Student: The target is an OmpR/PhoB-type domain-containing protein from the Rhizobium/Agrobacterium group: MKKSITPAPVFLKFTGYMIQDFEMFESLDGVLLLGLYHLTKKERNELNTFLASLLRSDISDRLIGDLWNTSNAEFGAEGKGIRWLLNRTVELIEGDDGTDGYYLRRS

The starting design is a 73-residue minibinder: MKFYKNPKNKTVEEYIKQMSGAIQNGLDIAEKNPKKKAEVVSIIKSFYRSLGIDLDDLKLEEKSIEELKKIFQ

Predicted complex (target, then binder):
Amino acid sequence: MKKSITPAPVFLKFTGYMIQDFEMFESLDGVLLLGLYHLTKKERNELNTFLASLLRSDISDRLIGDLWNTSNAEFGAEGKGIRWLLNRTVELIEGDDGTDGYYLRRS
Amino acid sequence: MKFYKNPKNKTVEEYIKQMSGAIQNGLDIAEKNPKKKAEVVSIIKSFYRSLGIDLDDLKLEEKSIEELKKIFQ
Repeated sequence: MKKSITPAPVFLKFTGYMIQDFEMFESLDGVLLLGLYHLTKKERNELNTFLASLLRSDISDRLIGDLWNTSNAEFGAEGKGIRWLLNRTVELIEGDDGTDGYYLRRS
Repeated sequence: MKFYKNPKNKTVEEYIKQMSGAIQNGLDIAEKNPKKKAEVVSIIKSFYRSLGIDLDDLKLEEKSIEELKKIFQ
């Protein structure tokens, strides 16, 4: 019986940058990018792998929410909102702005 | 989407120390990719604003990456 997801160490590191006053950023992209700036290229790859495993359709919103609630983040949302946030994180890691030298993929 | 905040906070100085490496890494990105400078500067300003510090009078957009790295080291 599946009861909880064990956070990867890189997930705990990344969520430590999810600061309480995030609404002062122009968008949630800014908060996510601040967290990604701290990670090395290897760590961003590890985070992406972990997030891909979470974002499968058979992982419930409740499990996603519970995972986030055990992380280092200073804000939260219902699991559906967290799933949205994690999907956006994957998009940013994979080079959604076309900057090839810092993120995983090339445009 | 509805967000809620957890009760744990740090001092302003603790947040600045925590984020100093990320800021330097962001400035490294802007140095290597000049088109990202505006984005990186905006993120730095937003982070400081979240701590109650307004950096608008410093005109960060007008400074070189070298100058910015020195300011935020």

Where do they meet?

Tutor: The binder's opening loop runs along target residues E74 to A77, with binder F3 against target F22, L28, F75 and A77. Binder helices 1 and 2 cover a largely hydrophobic surface that includes target Y17, I19, L33, L34 and Y37, and helix 2 also reaches the acidic loop around target F25. Every structure and outcome here is a computed prediction, with nothing measured experimentally. Each variant is compared with its parent, the best design so far.

Student: What does A22V do in helix 1?

Tutor: It ranks far lower. The alanine nestles against target Y37 and H38, whereas the valine variant cannot be placed reliably on the target. There may be too little room for a branched side chain.

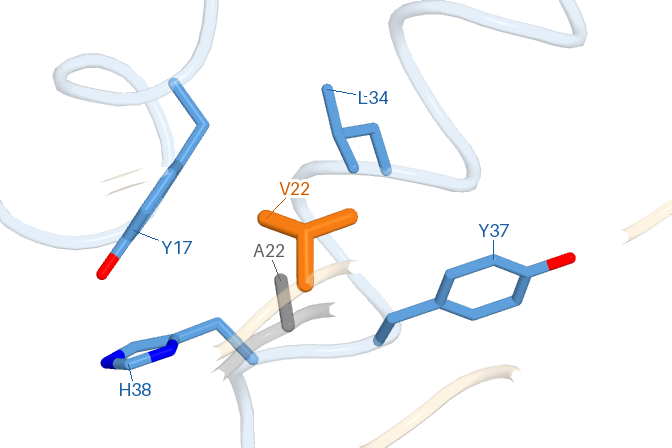
A22V overlaid on the parent's pose, with the old side chain gray, the new one orange, and target Y17, L34, Y37 and H38 blue. Each close-up shows one of several predicted models, with close polar atoms joined by dashes; the description keeps to bonds found in a majority of the models.

Student: And E39K, in helix 2?

Tutor: That also ranks far lower. The glutamate rests against target L33, and with lysine the binding arrangement becomes uncertain. The charge reversal may matter, but the glutamate has no salt bridge to the target to lose, so the contacts leave this unexplained.

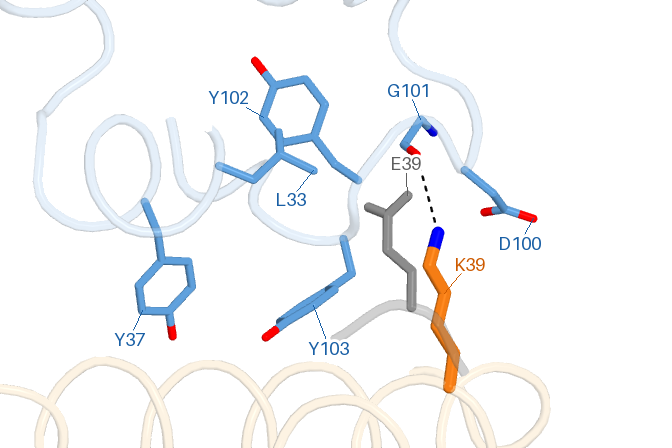
E39K with target L33, Y37, D100 and Y102.

Student: How does K8A fare in the opening loop?

Tutor: It ranks higher and becomes the parent. The lysine only grazes target Q20, while the alanine hydrogen-bonds to it through its backbone and lies against target E74. Binder Y15 and S42 gain hydrogen bonds to target Q20 and E26 respectively, though binder N6 loses one to the backbone of target A73. A short side chain may let the loop settle more snugly.

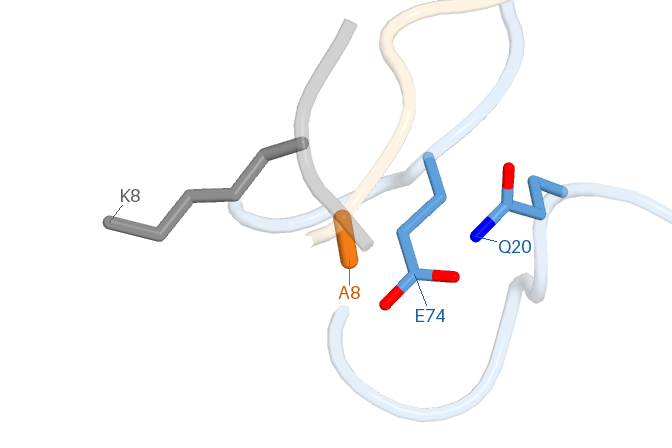
K8A with target Q20 and E74.

Student: What about F47H, in helix 2?

Tutor: The variant ranks far lower. The phenylalanine presses against target I19 and L34, and histidine yields no dependable model of the complex. A smaller, more polar ring is probably a poor partner for those aliphatic side chains.

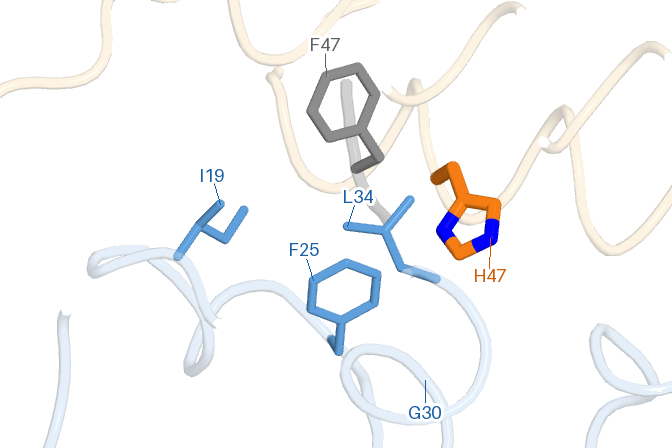
F47H with target I19, F25, G30 and L34.

Student: And M19V/F47L, with a substitution in each helix?

Tutor: Together they rank far lower. In the parent, binder M19 touches target Y17 and shares target L34 with binder F47. The variant has no convincing placement. Both replacements are hydrophobic but smaller, suggesting that reach and shape matter too, although neither can be blamed alone.

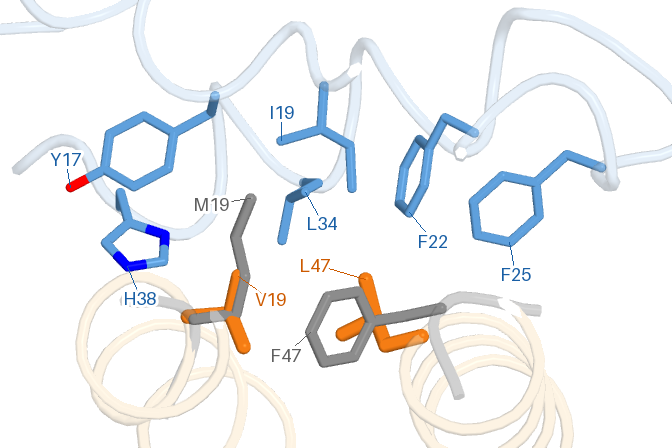
M19V/F47L with target Y17, I19, F25 and L34.

Student: What happens with A22I?

Tutor: It ranks far lower. The alanine's fit against target Y37 and H38 gives way to an uncertain complex. As with valine, the extra hydrophobic bulk seems to have nowhere to go.

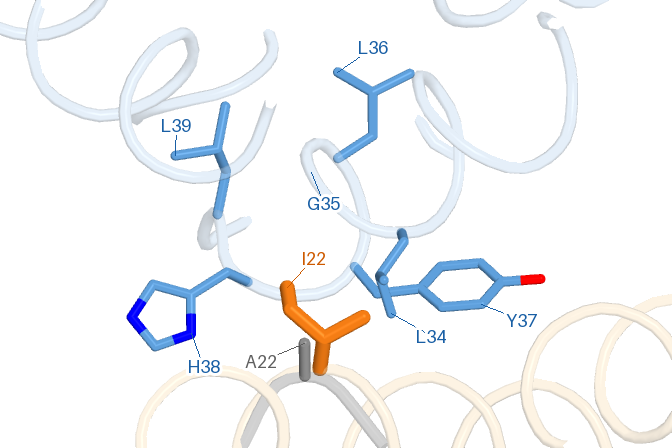
A22I overlaid on the parent's pose, with target L34, Y37 and H38.

Student: How about S46D, in helix 2?

Tutor: This ranks higher and joins K8A in the parent. The aspartate keeps the serine's contact with target F25 and adds a hydrogen bond to the backbone of target E26. Carboxylates are good acceptors for backbone amides, which may outweigh the nearby negative charge of E26 itself. Elsewhere, binder M1 and F3 gain contact with target Y102, binder S42 loses its hydrogen bond to target E26, and binder R49 nears the similarly charged target R105.

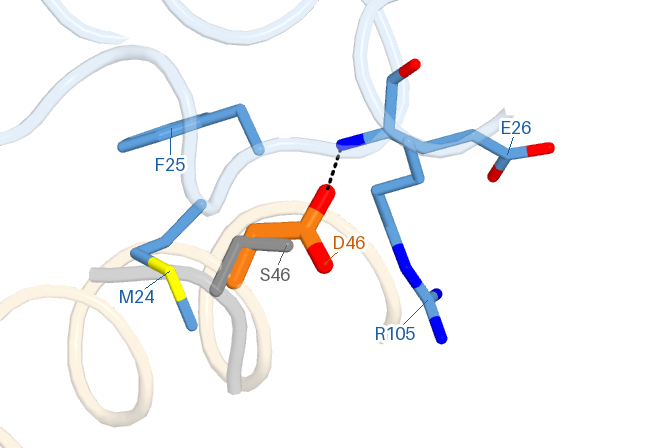
S46D with target M24, F25, E26 and R105.

Student: What does M1Q do at the binder's N-terminus?

Tutor: It ranks far lower. The methionine lies against target A77, G81, W84 and Y102. Glutamine retains only G81, adding a hydrogen bond to its backbone, while binder F3 and R49 lose touch with target Y102 and R105 respectively. The new polar bond apparently cannot replace the lost nonpolar contact.

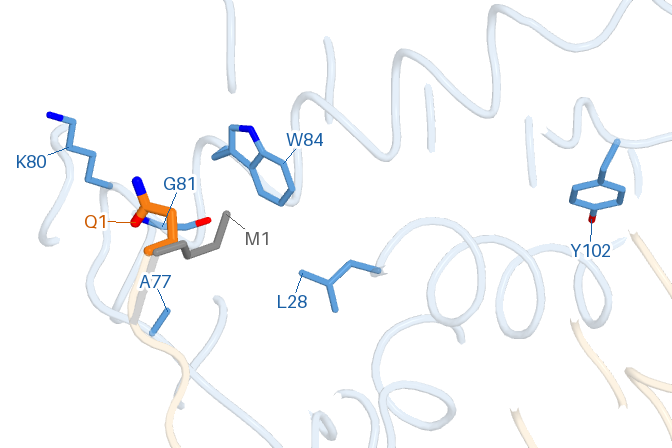
M1Q with target A77, G81, W84 and Y102.

Student: And F3K/M19N?

Tutor: That pair ranks far lower, with no trustworthy bound arrangement. In the parent, binder F3 sits among target F22, L28, F75, A77 and Y102, and binder M19 meets target Y17 and L34. Burying a charge or an amide against such surfaces is likely costly, but the effects cannot be separated.

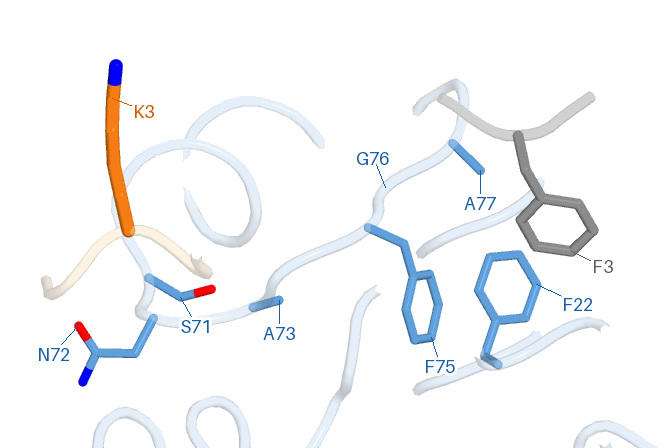
F3K overlaid on the parent's pose, with target F22, F75, G76 and A77.

Student: What about F3I/I43V?

Tutor: It ranks lower. Isoleucine at binder position 3 keeps only target F22. In helix 2, the valine still meets target L33, L34 and Y37 but no longer reaches G30. Binder M1 also loses target W84 and Y102. Thinner packing may outweigh the gains, which include a salt bridge from binder K35 to target D97, though either substitution could be responsible.

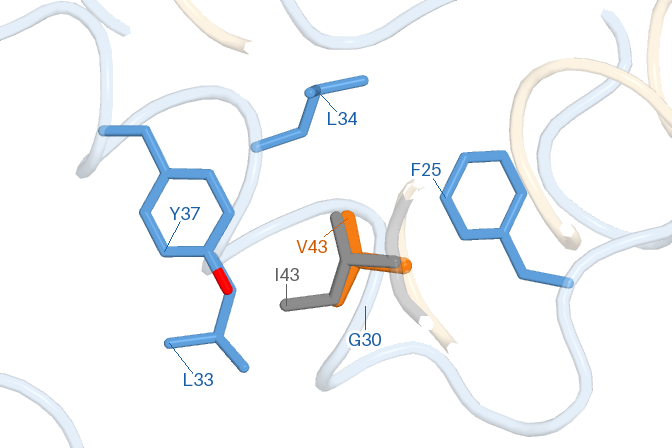
I43V with target G30, L33, L34 and Y37.

Student: How does N6H/A22K compare?

Tutor: It ranks far lower, and its position on the target is unresolved. The parent's N6 pairs backbone to backbone with target E74, and its A22 adjoins target Y37 and H38. Crowding by lysine would fit the earlier substitutions at binder position 22, but histidine could also disturb the loop.

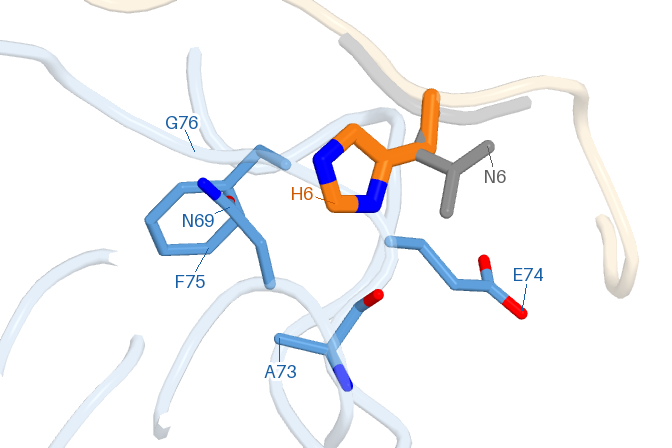
N6H with target N69, A73, E74 and F75.

Student: And A22T alone?

Tutor: Threonine ranks far lower too. No reliable interface replaces the alanine's contacts with target Y37 and H38. Polar and nonpolar replacements fare alike, which points to size, perhaps compounded by the weaker helix preference of the beta-branched ones.

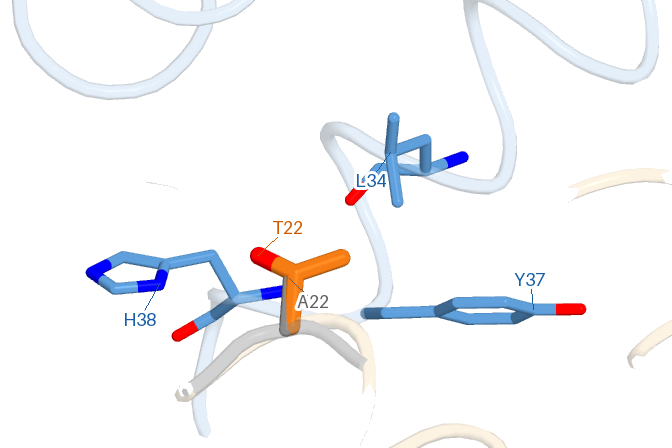
A22T overlaid on the parent's pose, with target L34, Y37 and H38.

Student: What comes of Y15R/M19Y, both in helix 1?

Tutor: The pair ranks higher, and both are carried forward. Binder R15 preserves the old tyrosine's contact with target I19 and hydrogen bond to Q20, while making a salt bridge to target E74 in place of a hydrogen bond. Binder K10 loses its own bridge to that glutamate. Binder Y19 keeps target Y17 and L34, adds I19, and hydrogen-bonds to the backbone of target Y17. Tyrosine plausibly suits a hydrophobic patch with a polar edge, but neither substitution is isolated.

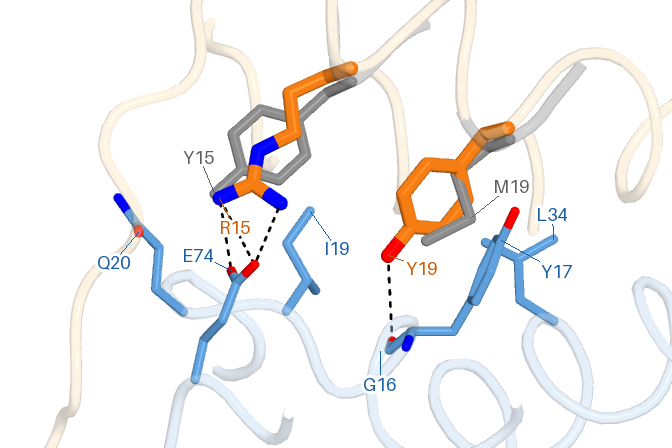
Y15R/M19Y with target Y17, I19, Q20, L34 and E74.

Student: What about S42F, in helix 2?

Tutor: It ranks far lower. The serine merely brushes target E26, yet with phenylalanine the model finds no clear way to seat the binder. So faint a contact does little to explain the drop.

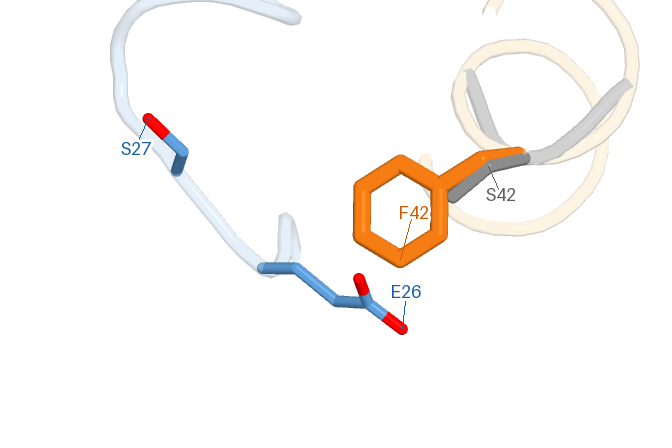
S42F overlaid on the parent's pose, with target E26 and S27.

Student: And S42D?

Tutor: Aspartate also ranks far lower. The serine's slight touch on target E26 is replaced by no consistent target contact. Charge repulsion could contribute but would not account for phenylalanine, so this spot may simply prefer something small and neutral.

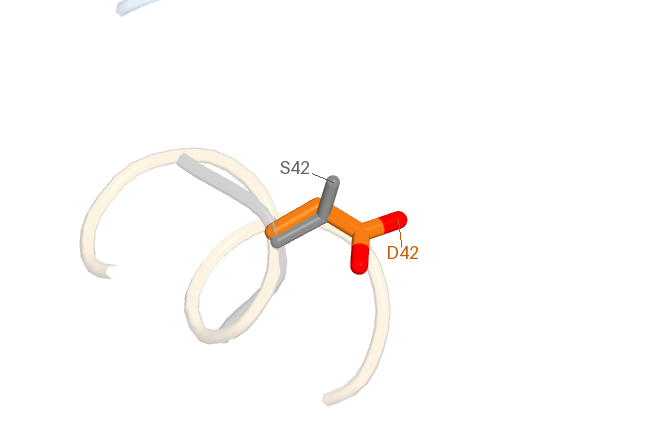
S42D with the parent overlaid on the variant's pose and no target residue near enough to draw.

Student: What does Y4F do in the opening loop?

Tutor: It ranks about level, so the parent stays. Removing the hydroxyl costs a hydrogen bond to target N69, but the ring touches N69, G76 and A77, and the backbone pairing with target G76 survives. The hydroxyl appears dispensable.

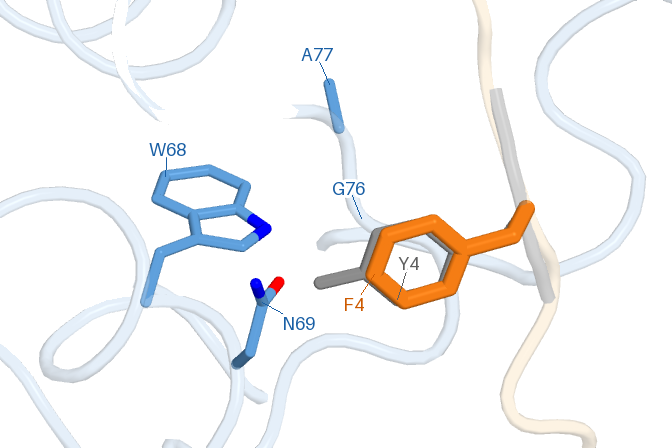
Y4F with target W68, N69, G76 and A77.

Student: And F3Y/A8Q?

Tutor: The ranking is essentially unchanged, and neither is adopted. Binder Y3 keeps target F22 and trades L28 and F75 for A77. Binder Q8 retains the backbone hydrogen bond to target Q20 but loses contact with E74, and binder R15 loses its bond to target Q20. The contacts do not show why these losses are tolerated.

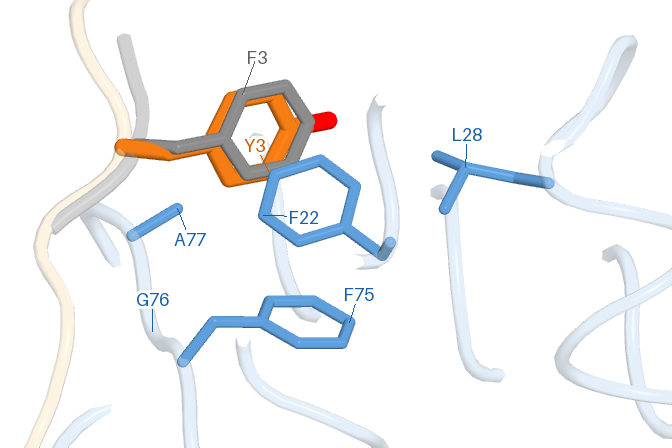
F3Y with target F22, L28, F75 and A77.

Student: How does Q18W fare in helix 1?

Tutor: It ranks far lower. The glutamine hydrogen-bonds to the backbone of target G16 and lies against target Y17, bonding to it through its own backbone. Tryptophan leaves the complex poorly defined, perhaps because its bulky ring cannot reproduce that close polar fit.

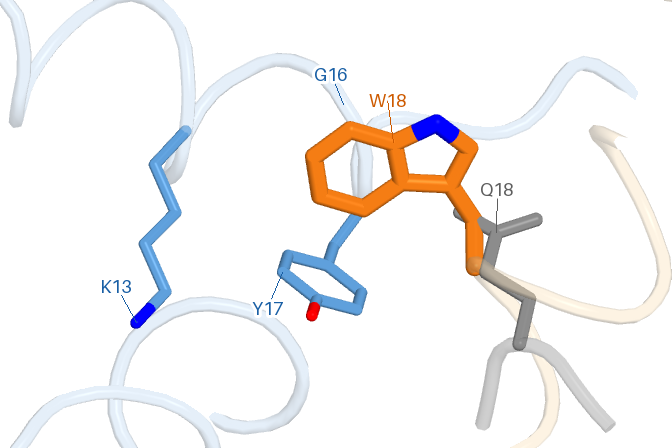
Q18W with target K13, G16 and Y17.

Student: What about V40F/D46F, in helix 2?

Tutor: This variant ranks far lower and has no credible placement. The parent's V40 touches target Y37, while its D46 meets target F25 and bonds to the backbone of E26. A phenylalanine side chain cannot make that bond, and a ring at binder position 40 may crowd the interface. Either or both could matter.

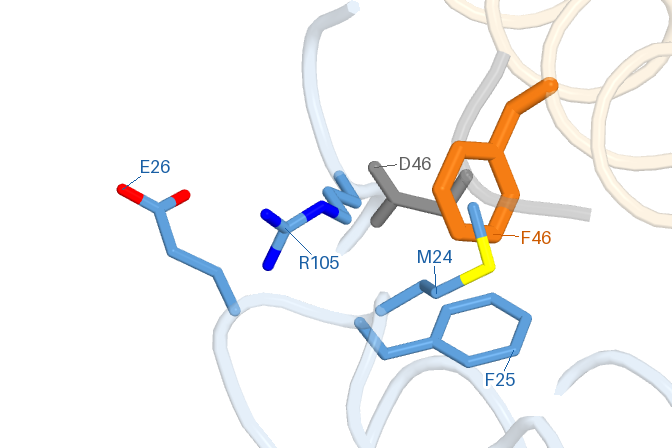
D46F with target M24, F25, E26 and R105.

Student: Which design is best overall?

Tutor: The one carrying K8A/Y15R/M19Y/S46D, which ranks far higher than the start and has a confidently predicted interface: MKFYKNPANKTVEERIKQYSGAIQNGLDIAEKNPKKKAEVVSIIKDFYRSLGIDLDDLKLEEKSIEELKKIFQ

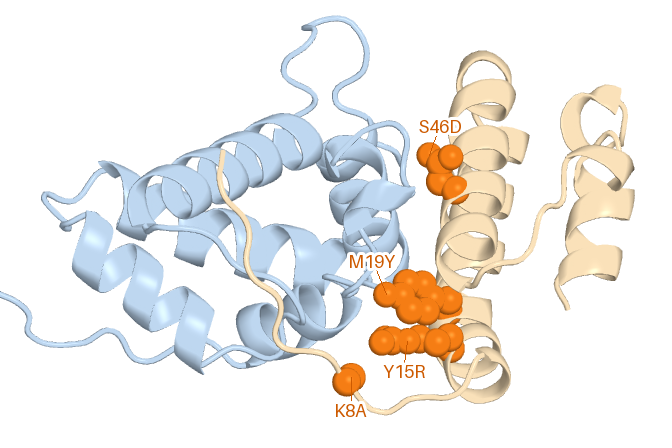
The final complex, with the target pale blue, the binder pale orange, and the K8A/Y15R/M19Y/S46D side chains as orange spheres.

Student: So what does this target want from a binder?

Tutor: The predictions favor a loop that pairs its backbone with target E74 and G76, anchored by binder M1 near target W84 and an aromatic ring at binder position 3 against target F22. Binder position 4 accepts tyrosine or phenylalanine, and position 8 prefers alanine to lysine.

On the helices, they favor hydrophobic binder I43 and F47 over the patch around target L34, with the tiny binder A22 against target Y37 and H38. Polar groups complete the fit: binder Q18 and D46 bond to the target's backbone, while binder R15 and Y19, supported only as a pair, supply a salt bridge to target E74 and a ring that both packs and hydrogen-bonds.

In the binder, the predictions argue against enlarging A22, making M1 or F47 polar, swapping E39 for lysine, putting tryptophan at position 18, or adding a bulky ring or negative charge at position 42.